Client: A phenylalanine on one of the target's helices sits in the middle of this site. The target is a polyketide cyclase from a Paracoccaceae bacterium, possibly just one domain of it.

The target sequence is: MPIEIQANVSAPVDKVWEYYTNPEHIVYWNFAADDWECTRAKSNLVPGGRFIYHMAAKDKSMGFDFEGAFTVIEANKHLAYKLDDDRNVQVLFCPQNNSKTAVKITFDPDSAHDDEFQRLGWQSILNNFKKYAEAKICD

The starting nanobody is: EVQLQASGGGLVQAGGSLRLSCAASRSLSSFYSTGWYRQAPGKQRELVASINFFGITIYPDSVKGRFAISRDNAENTVYLQMNSLKPEDTAVYYCNTVDFDGNHFWGQGTQVTVSS

In silico complex, binder last:
Amino acid sequence: MPIEIQANVSAPVDKVWEYYTNPEHIVYWNFAADDWECTRAKSNLVPGGRFIYHMAAKDKSMGFDFEGAFTVIEANKHLAYKLDDDRNVQVLFCPQNNSKTAVKITFDPDSAHDDEFQRLGWQSILNNFKKYAEAKICD
Amino acid sequence: EVQLQASGGGLVQAGGSLRLSCAASRSLSSFYSTGWYRQAPGKQRELVASINFFGITIYPDSVKGRFAISRDNAENTVYLQMNSLKPEDTAVYYCNTVDFDGNHFWGQGTQVTVSS
């Protein structure tokens, strides 16, 4: 069963899209916990284009690549991609007004592990994105 | 072939604190998650705290805010800090790991007794 998460981001949709899709921003928010980091992000933002984000524990005990290919790119509205293990992800960007955007993510969970860990982990990353985007817009 | 050694149980007065340790025979990075369960006499084994490889934690409402799970990857050890203990926390506490394939491994229990 797909899992749905969301965040309300106090930023215009065009900025939310930029901060979500641009690798120069992604490295600052794409991690679930403060003792982890995203050390590298690369993407080719076109349909069929590939992305790779490297997440690692700050103590260097482990790391992994989050990678796949984009399937839908509708600027400021809809981003979809397929992970290399065939799990689908959809990200919807819904402007609430000129200064607020709802971001909704629907993803296929890994069937081997507890859905709650996955929901909490993905929600934590999305919350971290919200924090980053709201701070960035105030620059 | 995963061995888990739980320790740190004992007798403590209500309101007190106790810290449990679970030493693993392999690197914690080889596990998806590690956690603590407990079983009181006549009751089913229940989750008390769990932490996954990302550092995400899960607690049931009965212990949330009083118990904290943590890990030390260098020592291959997971800890359960139990504060504000209540007689209802009296149980045998078991350490558990889950690997990336979803297989569960269990340690022997350690008794925690909370007196009023």
């Amino acid at each position: 069963m797909p899992i749905e998460i969301q965040a309300n981001v106090s930023a215009p949709v065009d900025k939310v899209w930029e901060y979500y899709t641009n690798p120069e921003h992604i490295v600052y928010w794409n991690f679930a916990a403060d003792d982890w980091e995203c050390t590298r992000a690369k993407s080719n933002l076109v349909p069929g284009g590939r992305f790779i984000y490297h997440m690692a524990a700050k103590d260097k005990s482990m790391g992994f690549d989050f990678e796949g290919a984009f399937t839908v790119i509708e600027a400021n509205k809809h981003l979809a991609y397929k992970l290399d293990d065939d799990r689908n992800v959809q990200v919807l960007f819904c402007p609430q007004n000129n200064s607020k955007t709802a971001v909704k993510i629907t993803f296929d969970p890994d069937s081997a592990h507890d859905d709650e860990f996955q929901r909490l982990g993905w929600q934590s990353i999305l919350n971290n994105f919200k924090k980053y985007a709201e701070a960035k817009i105030c620059d | 072939e995963v061995q888990l050694q739980a320790s740190g149980g004992g007798l403590v007065q209500a309101g007190g604190s106790l810290r449990l340790s679970c030493a693993a025979s392999r690197s914690l990075s080889s596990f998806y998650s590690t956690g603590w369960y407990r079983q009181a006499p006549g009751k089913q084994r229940e989750l008390v705290a769990s932490i996954n490889f990302f550092g995400i934690t899960i607690y049931p409402d009965s212990v949330k805010g009083r118990f904290a799970i943590s890990r030390d990857n260098a020592e291959n050890t997971v800890y359960l800090q139990m504060n504000s203990l209540k007689p209802e926390d009296t149980a045998v506490y078991y350490c558990n790991t889950v690997d990336f394939d979803g297989n569960h491994f269990w340690g022997q229990g350690t008794q925690v007794t909370v007196s009023s």

How do they meet?

Consultant: That phenylalanine is the target's F117, bordered by binder residues from CDR1 and CDR2. Nearby, the binder's F53 and F54 lie against the target's W36 and F64, and the CDR3 backbone hydrogen-bonds to the target's H113. Numbering is sequential along each chain, with no antibody scheme. All structures and binding outcomes here come from a prediction model, not from experiments.

Client: Each trial changes the incumbent, the best binder so far. The first is F54->E + I58->V + D99->L. On the target, F54 touches A32, W36 and F64, I58 touches E116 and F117, and D99 hydrogen-bonds to H113 through its backbone. What happens?

Consultant: Predicted binding is essentially unchanged, so the starting design stays. E54 still reaches A32 and W36 but loses F64, and V58 keeps the same partners. L99 retains the hydrogen bond, as a backbone interaction can when the side chain changes.

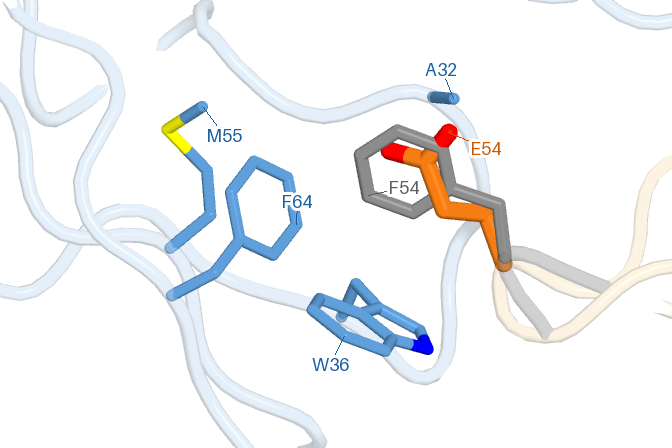
F54->E is shown with the old side chain gray, the new one orange and target residues A32, W36, M55 and F64 blue. In every panel, a dashed line is a polar contact in that particular model; the text goes by what most predictions agree on, which may be fewer bonds.

Client: What about N52->G + F53->Y + F54->Y, all in CDR2? N52 rests against the target's F117, F53 against W36, M62 and F64, and F54 against A32, W36 and F64.

Consultant: Computed binding goes down sharply, and the model cannot place the binder reliably. The added hydroxyls may sit poorly in this hydrophobic patch, or glycine may loosen the loop, but the swaps cannot be judged separately.

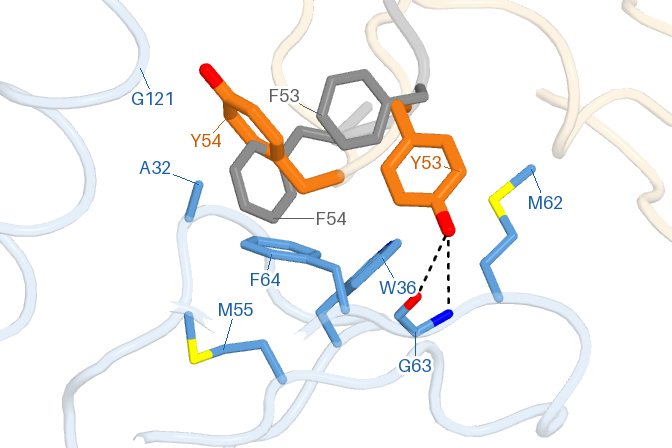
F53->Y and F54->Y appear among target residues including W36, M62 and F64.

Client: Take S29->L in CDR1, where the serine lies against the target's M62.

Consultant: This is expected to enhance affinity, and it becomes the incumbent. Yet L29 only grazes S61 and M62, and the binder's I56 loses contact with the target's G121. The contacts don't explain the gain.

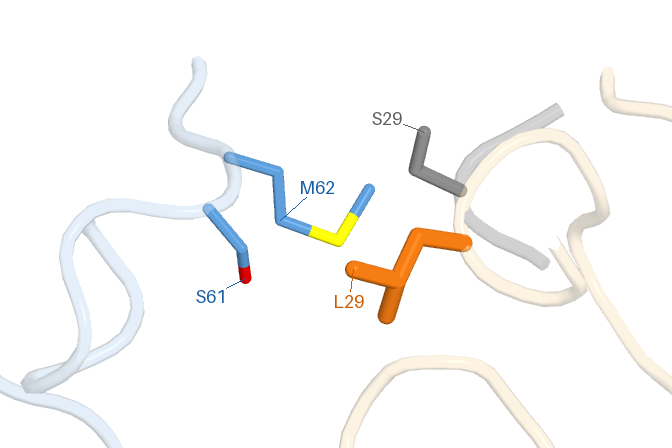
S29->L is shown beside the target's S61 and M62.

Client: Next is L29->H + S50->G + D101->I. L29 grazes the target's S61 and M62, S50 in CDR2 presses against F117, and D101 in CDR3 just brushes A112.

Consultant: Predicted binding is improved, and all three swaps carry forward. H29 settles against S61, G50 has only faint contact with F117, and I101 still just brushes A112. Histidine may suit the polar edge of the site, and glycine may give F117 room, though this trial alone credits no particular swap.

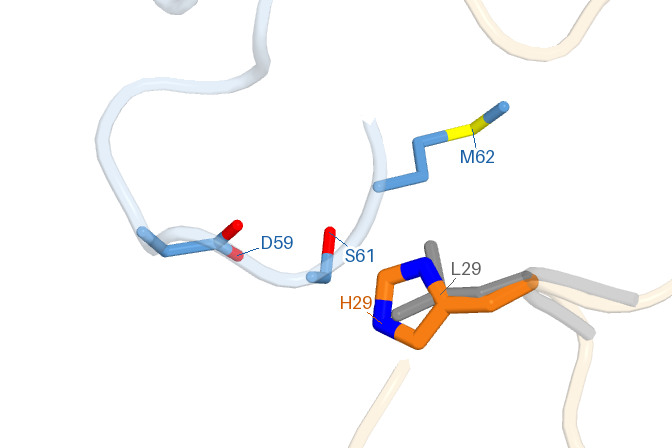
L29->H is drawn with the target's D59, S61 and M62.

Client: How does Y32->R + F54->L + I56->K fare? The binder's Y32 touches the target's H113 and F117, F54 touches A32, W36 and F64, and I56 touches F117 and L120.

Consultant: The combination is expected to hurt badly, and no dependable binding arrangement emerges. It removes two aromatic rings and brings two positive charges toward a largely nonpolar surface, either of which could be costly.

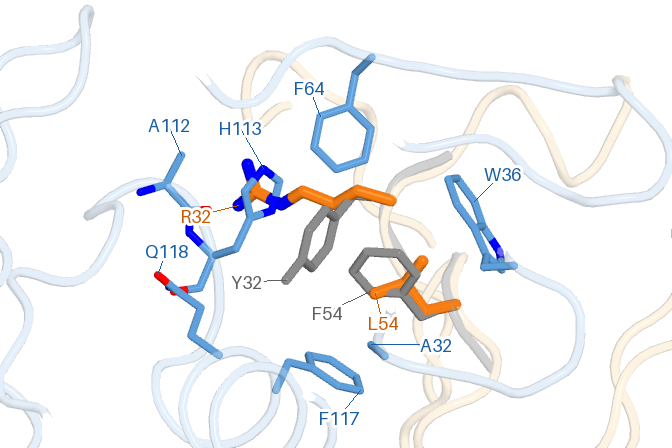
F54->L and Y32->R are laid onto the earlier pose, near target residues including W36, F64, H113 and F117.

Client: And G50->F alone? The glycine is only just within reach of the target's F117.

Consultant: It is expected to reduce affinity greatly, with the binder's placement left uncertain. Aromatic rings often pair well, but they need space, and a phenylalanine here probably crowds F117 or the binder's own neighbouring side chains.

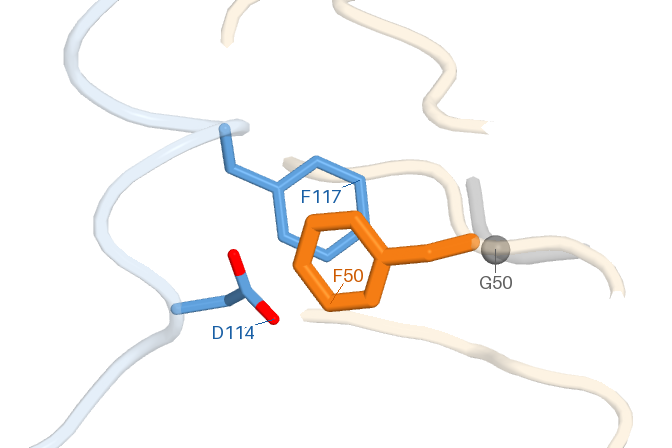
G50->F is laid onto the earlier pose beside the target's D114 and F117.

Client: Consider H29->F + I101->D + H104->Q. H29 lies against the target's S61, I101 brushes A112, and H104 in CDR3 has no lasting contact.

Consultant: Computed binding goes down steeply, so the incumbent stays. F29 still meets S61, D101 still brushes A112, and Q104 makes no lasting contact either. With the partners unchanged, the contacts leave this loss unexplained.

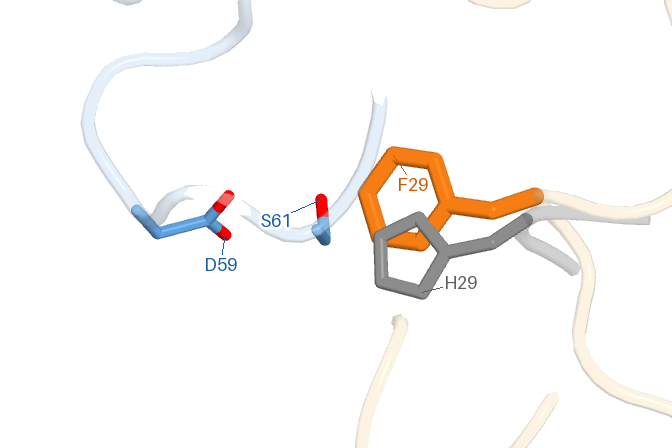
H29->F is shown with the target's D59 and S61.

Client: What does N52->D do, given that the asparagine rests against the target's F117?

Consultant: Predicted binding stays about level, and N52 is kept. D52 rests against F117 too. The two side chains are nearly the same shape, so fit may matter more than charge here.

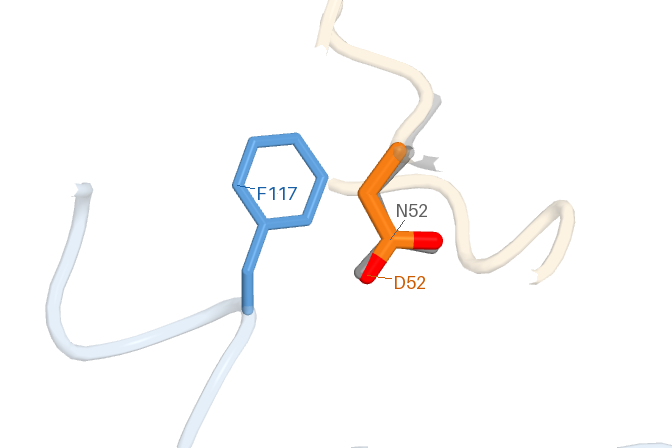
N52->D is drawn next to the target's F117.

Client: Then I101->T, where the isoleucine makes marginal contact with the target's A112?

Consultant: It is expected neither to help nor to hurt appreciably, and I101 remains. T101 is just as marginal against A112, suggesting that this position at the rim doesn't need a strongly hydrophobic side chain.

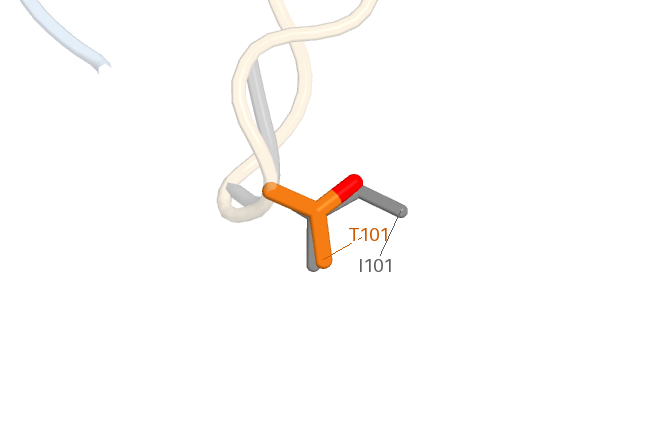
I101->T is shown with no target residue close enough to be drawn.

Client: Now H29->N + I51->G + V98->N. H29 touches the target's S61, I51 in CDR2 skims F117, and V98 in CDR3 skims H113.

Consultant: Predicted binding is much reduced, and the binder docks differently. N29 now hydrogen-bonds to D114 and touches F117, while G51 grazes F64 and N98 grazes D35 and W36. Losing the hydrophobic side chains at 51 and 98 may undermine the loops. A new hydrogen bond means little when the whole arrangement has shifted.

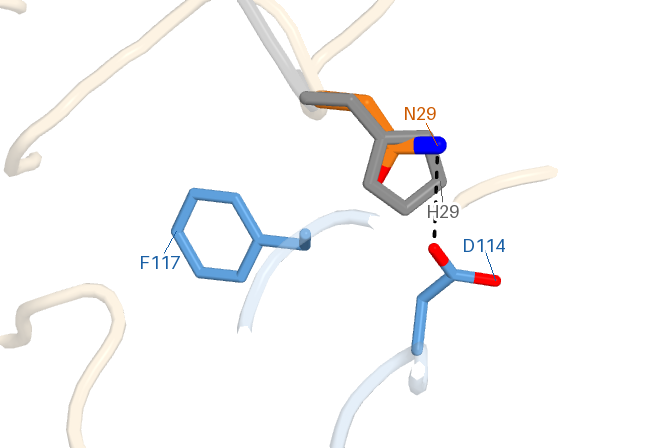
H29->N is shown near the target's D114 and F117, with the old binder laid onto the new pose.

Client: What comes of Y32->F + V98->Q + G102->F? Y32 lies against the target's H113 and F117, V98 skims H113, and G102 in CDR3 skims A112 and H113.

Consultant: Together they are expected to reduce affinity severely, and the model settles on no trustworthy complex. The lost tyrosine hydroxyl could matter, as could polarity at 98 or a ring where glycine leaves the loop compact and flexible. This trial can't distinguish them.

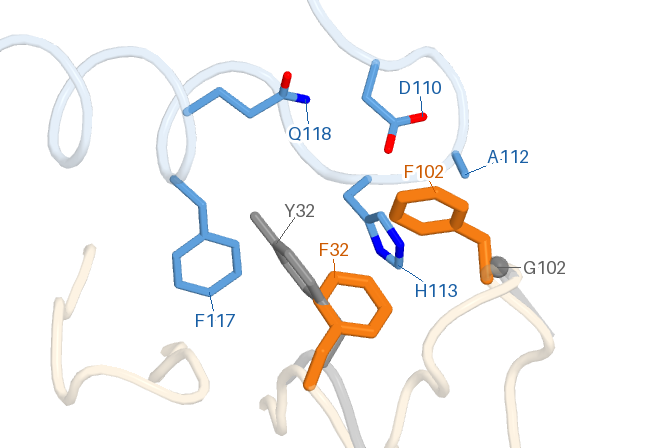
G102->F and Y32->F are laid onto the earlier pose, near target residues including A112, H113 and F117.

Client: Another combination is Y32->L + G50->M + I51->Y. Y32 contacts the target's H113 and F117, while G50 and I51 both lightly touch F117.

Consultant: Computed binding goes down a long way, with no reliable docking. Methionine may crowd position 50, as phenylalanine seems to, but the ring lost at 32 and the ring added at 51 are also possible causes.

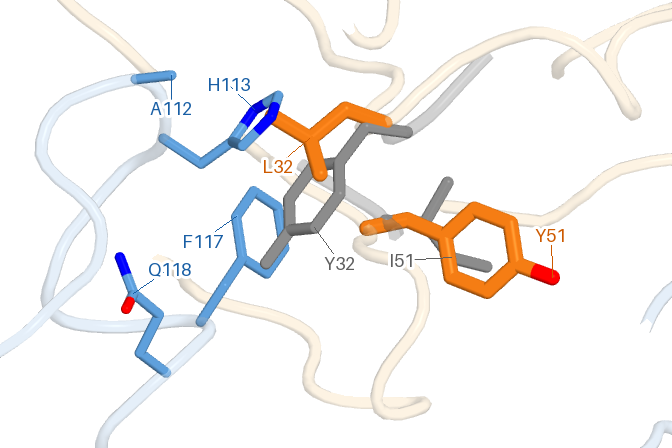
Y32->L and I51->Y are laid onto the earlier pose with the target's A112, H113, F117 and Q118.

Client: How about Y32->H + S33->R + F54->L? Y32 meets the target's H113 and F117, its neighbour S33 meets F117, and F54 meets A32, W36 and F64.

Consultant: These are expected to hurt a great deal, and where the binder sits is unclear. A long, charged arginine may not fit where serine adjoins F117. Leucine at 54 appears in two large predicted losses, but both also replace Y32, so it can't be singled out.

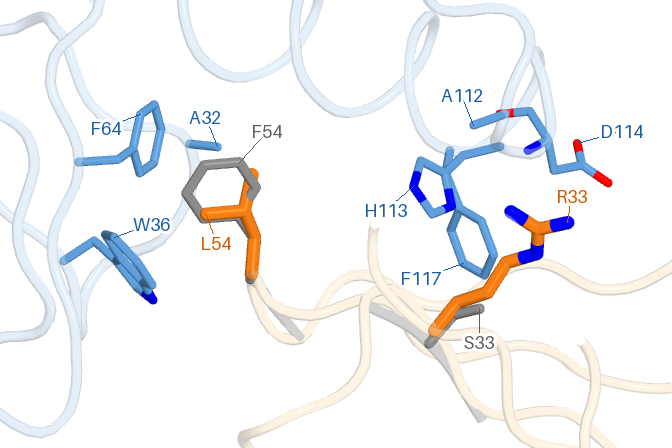
F54->L and S33->R are laid onto the earlier pose, near target residues including W36, F64, H113 and F117.

Client: Take I51->V by itself, where the isoleucine skims the target's F117.

Consultant: Predicted binding hardly moves, so I51 stays. V51 skims F117 in the same way. Both residues are branched and hydrophobic, and probably support the CDR2 strand about equally.

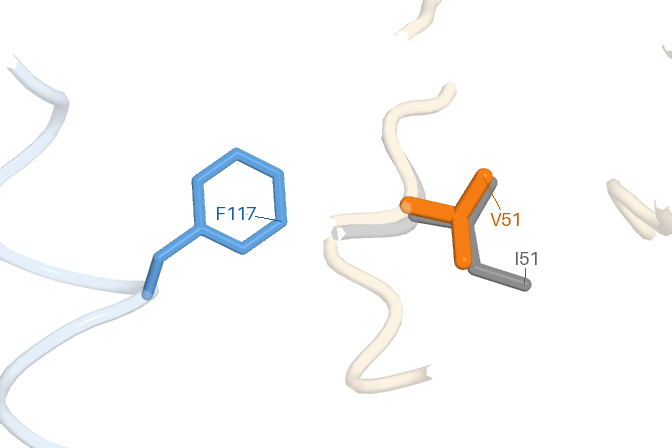
I51->V is shown near the target's F117.

Client: And G50->S, which restores the starting residue? The glycine has that faint contact with the target's F117.

Consultant: It is expected to reduce affinity, though less drastically than phenylalanine does, and G50 stays. S50 presses against F117 again, so more contact comes with weaker predicted binding. This isolates a benefit of glycine, probably the room it leaves for the target's ring.

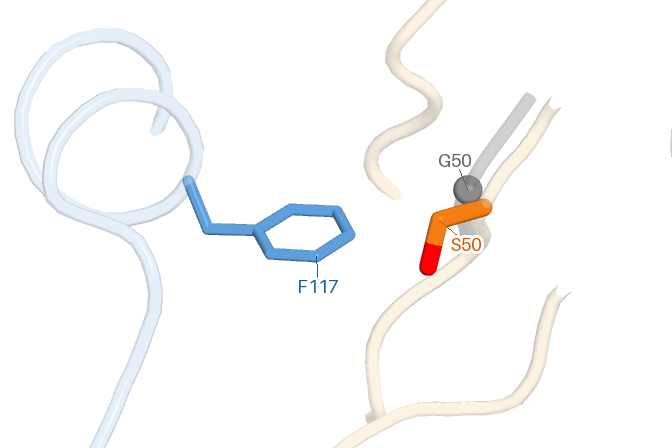
G50->S is drawn beside the target's F117.

Client: What about Y32->M alone, with the tyrosine lying against the target's H113 and F117?

Consultant: Predicted binding is greatly reduced, and the model finds no convincing placement. A flexible methionine probably can't replace the tyrosine's flat ring and hydroxyl beside those target rings. This swap isolates the importance of Y32, and fits the large predicted losses in every combination that replaces it.

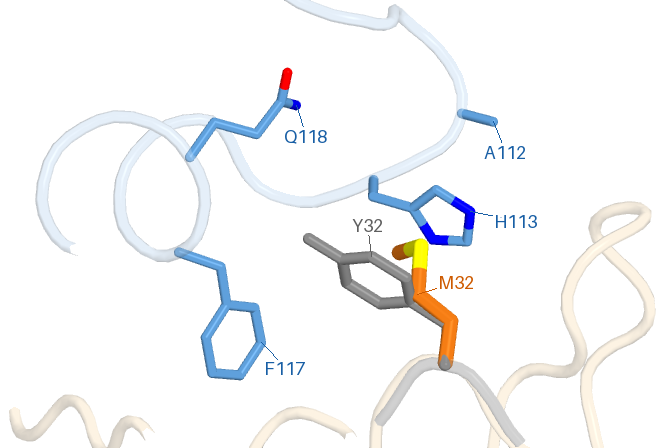
Y32->M is laid onto the earlier pose with the target's A112, H113, F117 and Q118.

Client: Which design is best overall?

Consultant: The incumbent from the fourth trial, which differs from the start by S29->H + S50->G + D101->I. Its predicted binding is greatly improved, though the modelled interface is only moderately certain.

Its sequence is: EVQLQASGGGLVQAGGSLRLSCAASRSLHSFYSTGWYRQAPGKQRELVAGINFFGITIYPDSVKGRFAISRDNAENTVYLQMNSLKPEDTAVYYCNTVDFIGNHFWGQGTQVTVSS

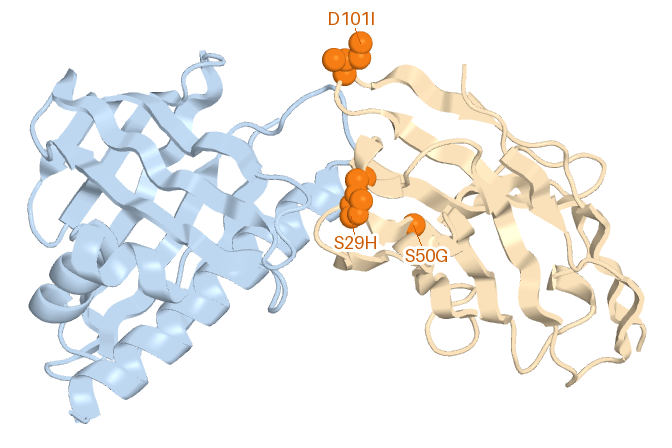
The whole final complex is shown with the target pale blue, the binder pale orange and the side chains that differ from the start as orange spheres.

Client: So what does this target want from a binder?

Consultant: The predictions favor a pocket around the target's F117, lined by the binder's Y32, S33, N52, I56 and I58. The firmest preferences are tyrosine at 32 and glycine at 50, each supported by single swaps. Position 52 accepts asparagine or aspartate, and 51 accepts isoleucine or valine. A small residue at 33 and a hydrophobic one at 56 look prudent, though neither is changed alone.

The binder's F53 and F54 cover the target's W36 and F64, with F53 and F100 meeting M62. Position 54 has some latitude, since glutamate is tolerated in one combination. At the rim, H29 meets the target's S61, and 101 takes isoleucine or threonine.

The predictions argue against replacing Y32 or adding bulk at 50 and, less certainly, against long positive side chains around F117. Extra contact alone is a poor guide, because that ring appears to need room as well as neighbours.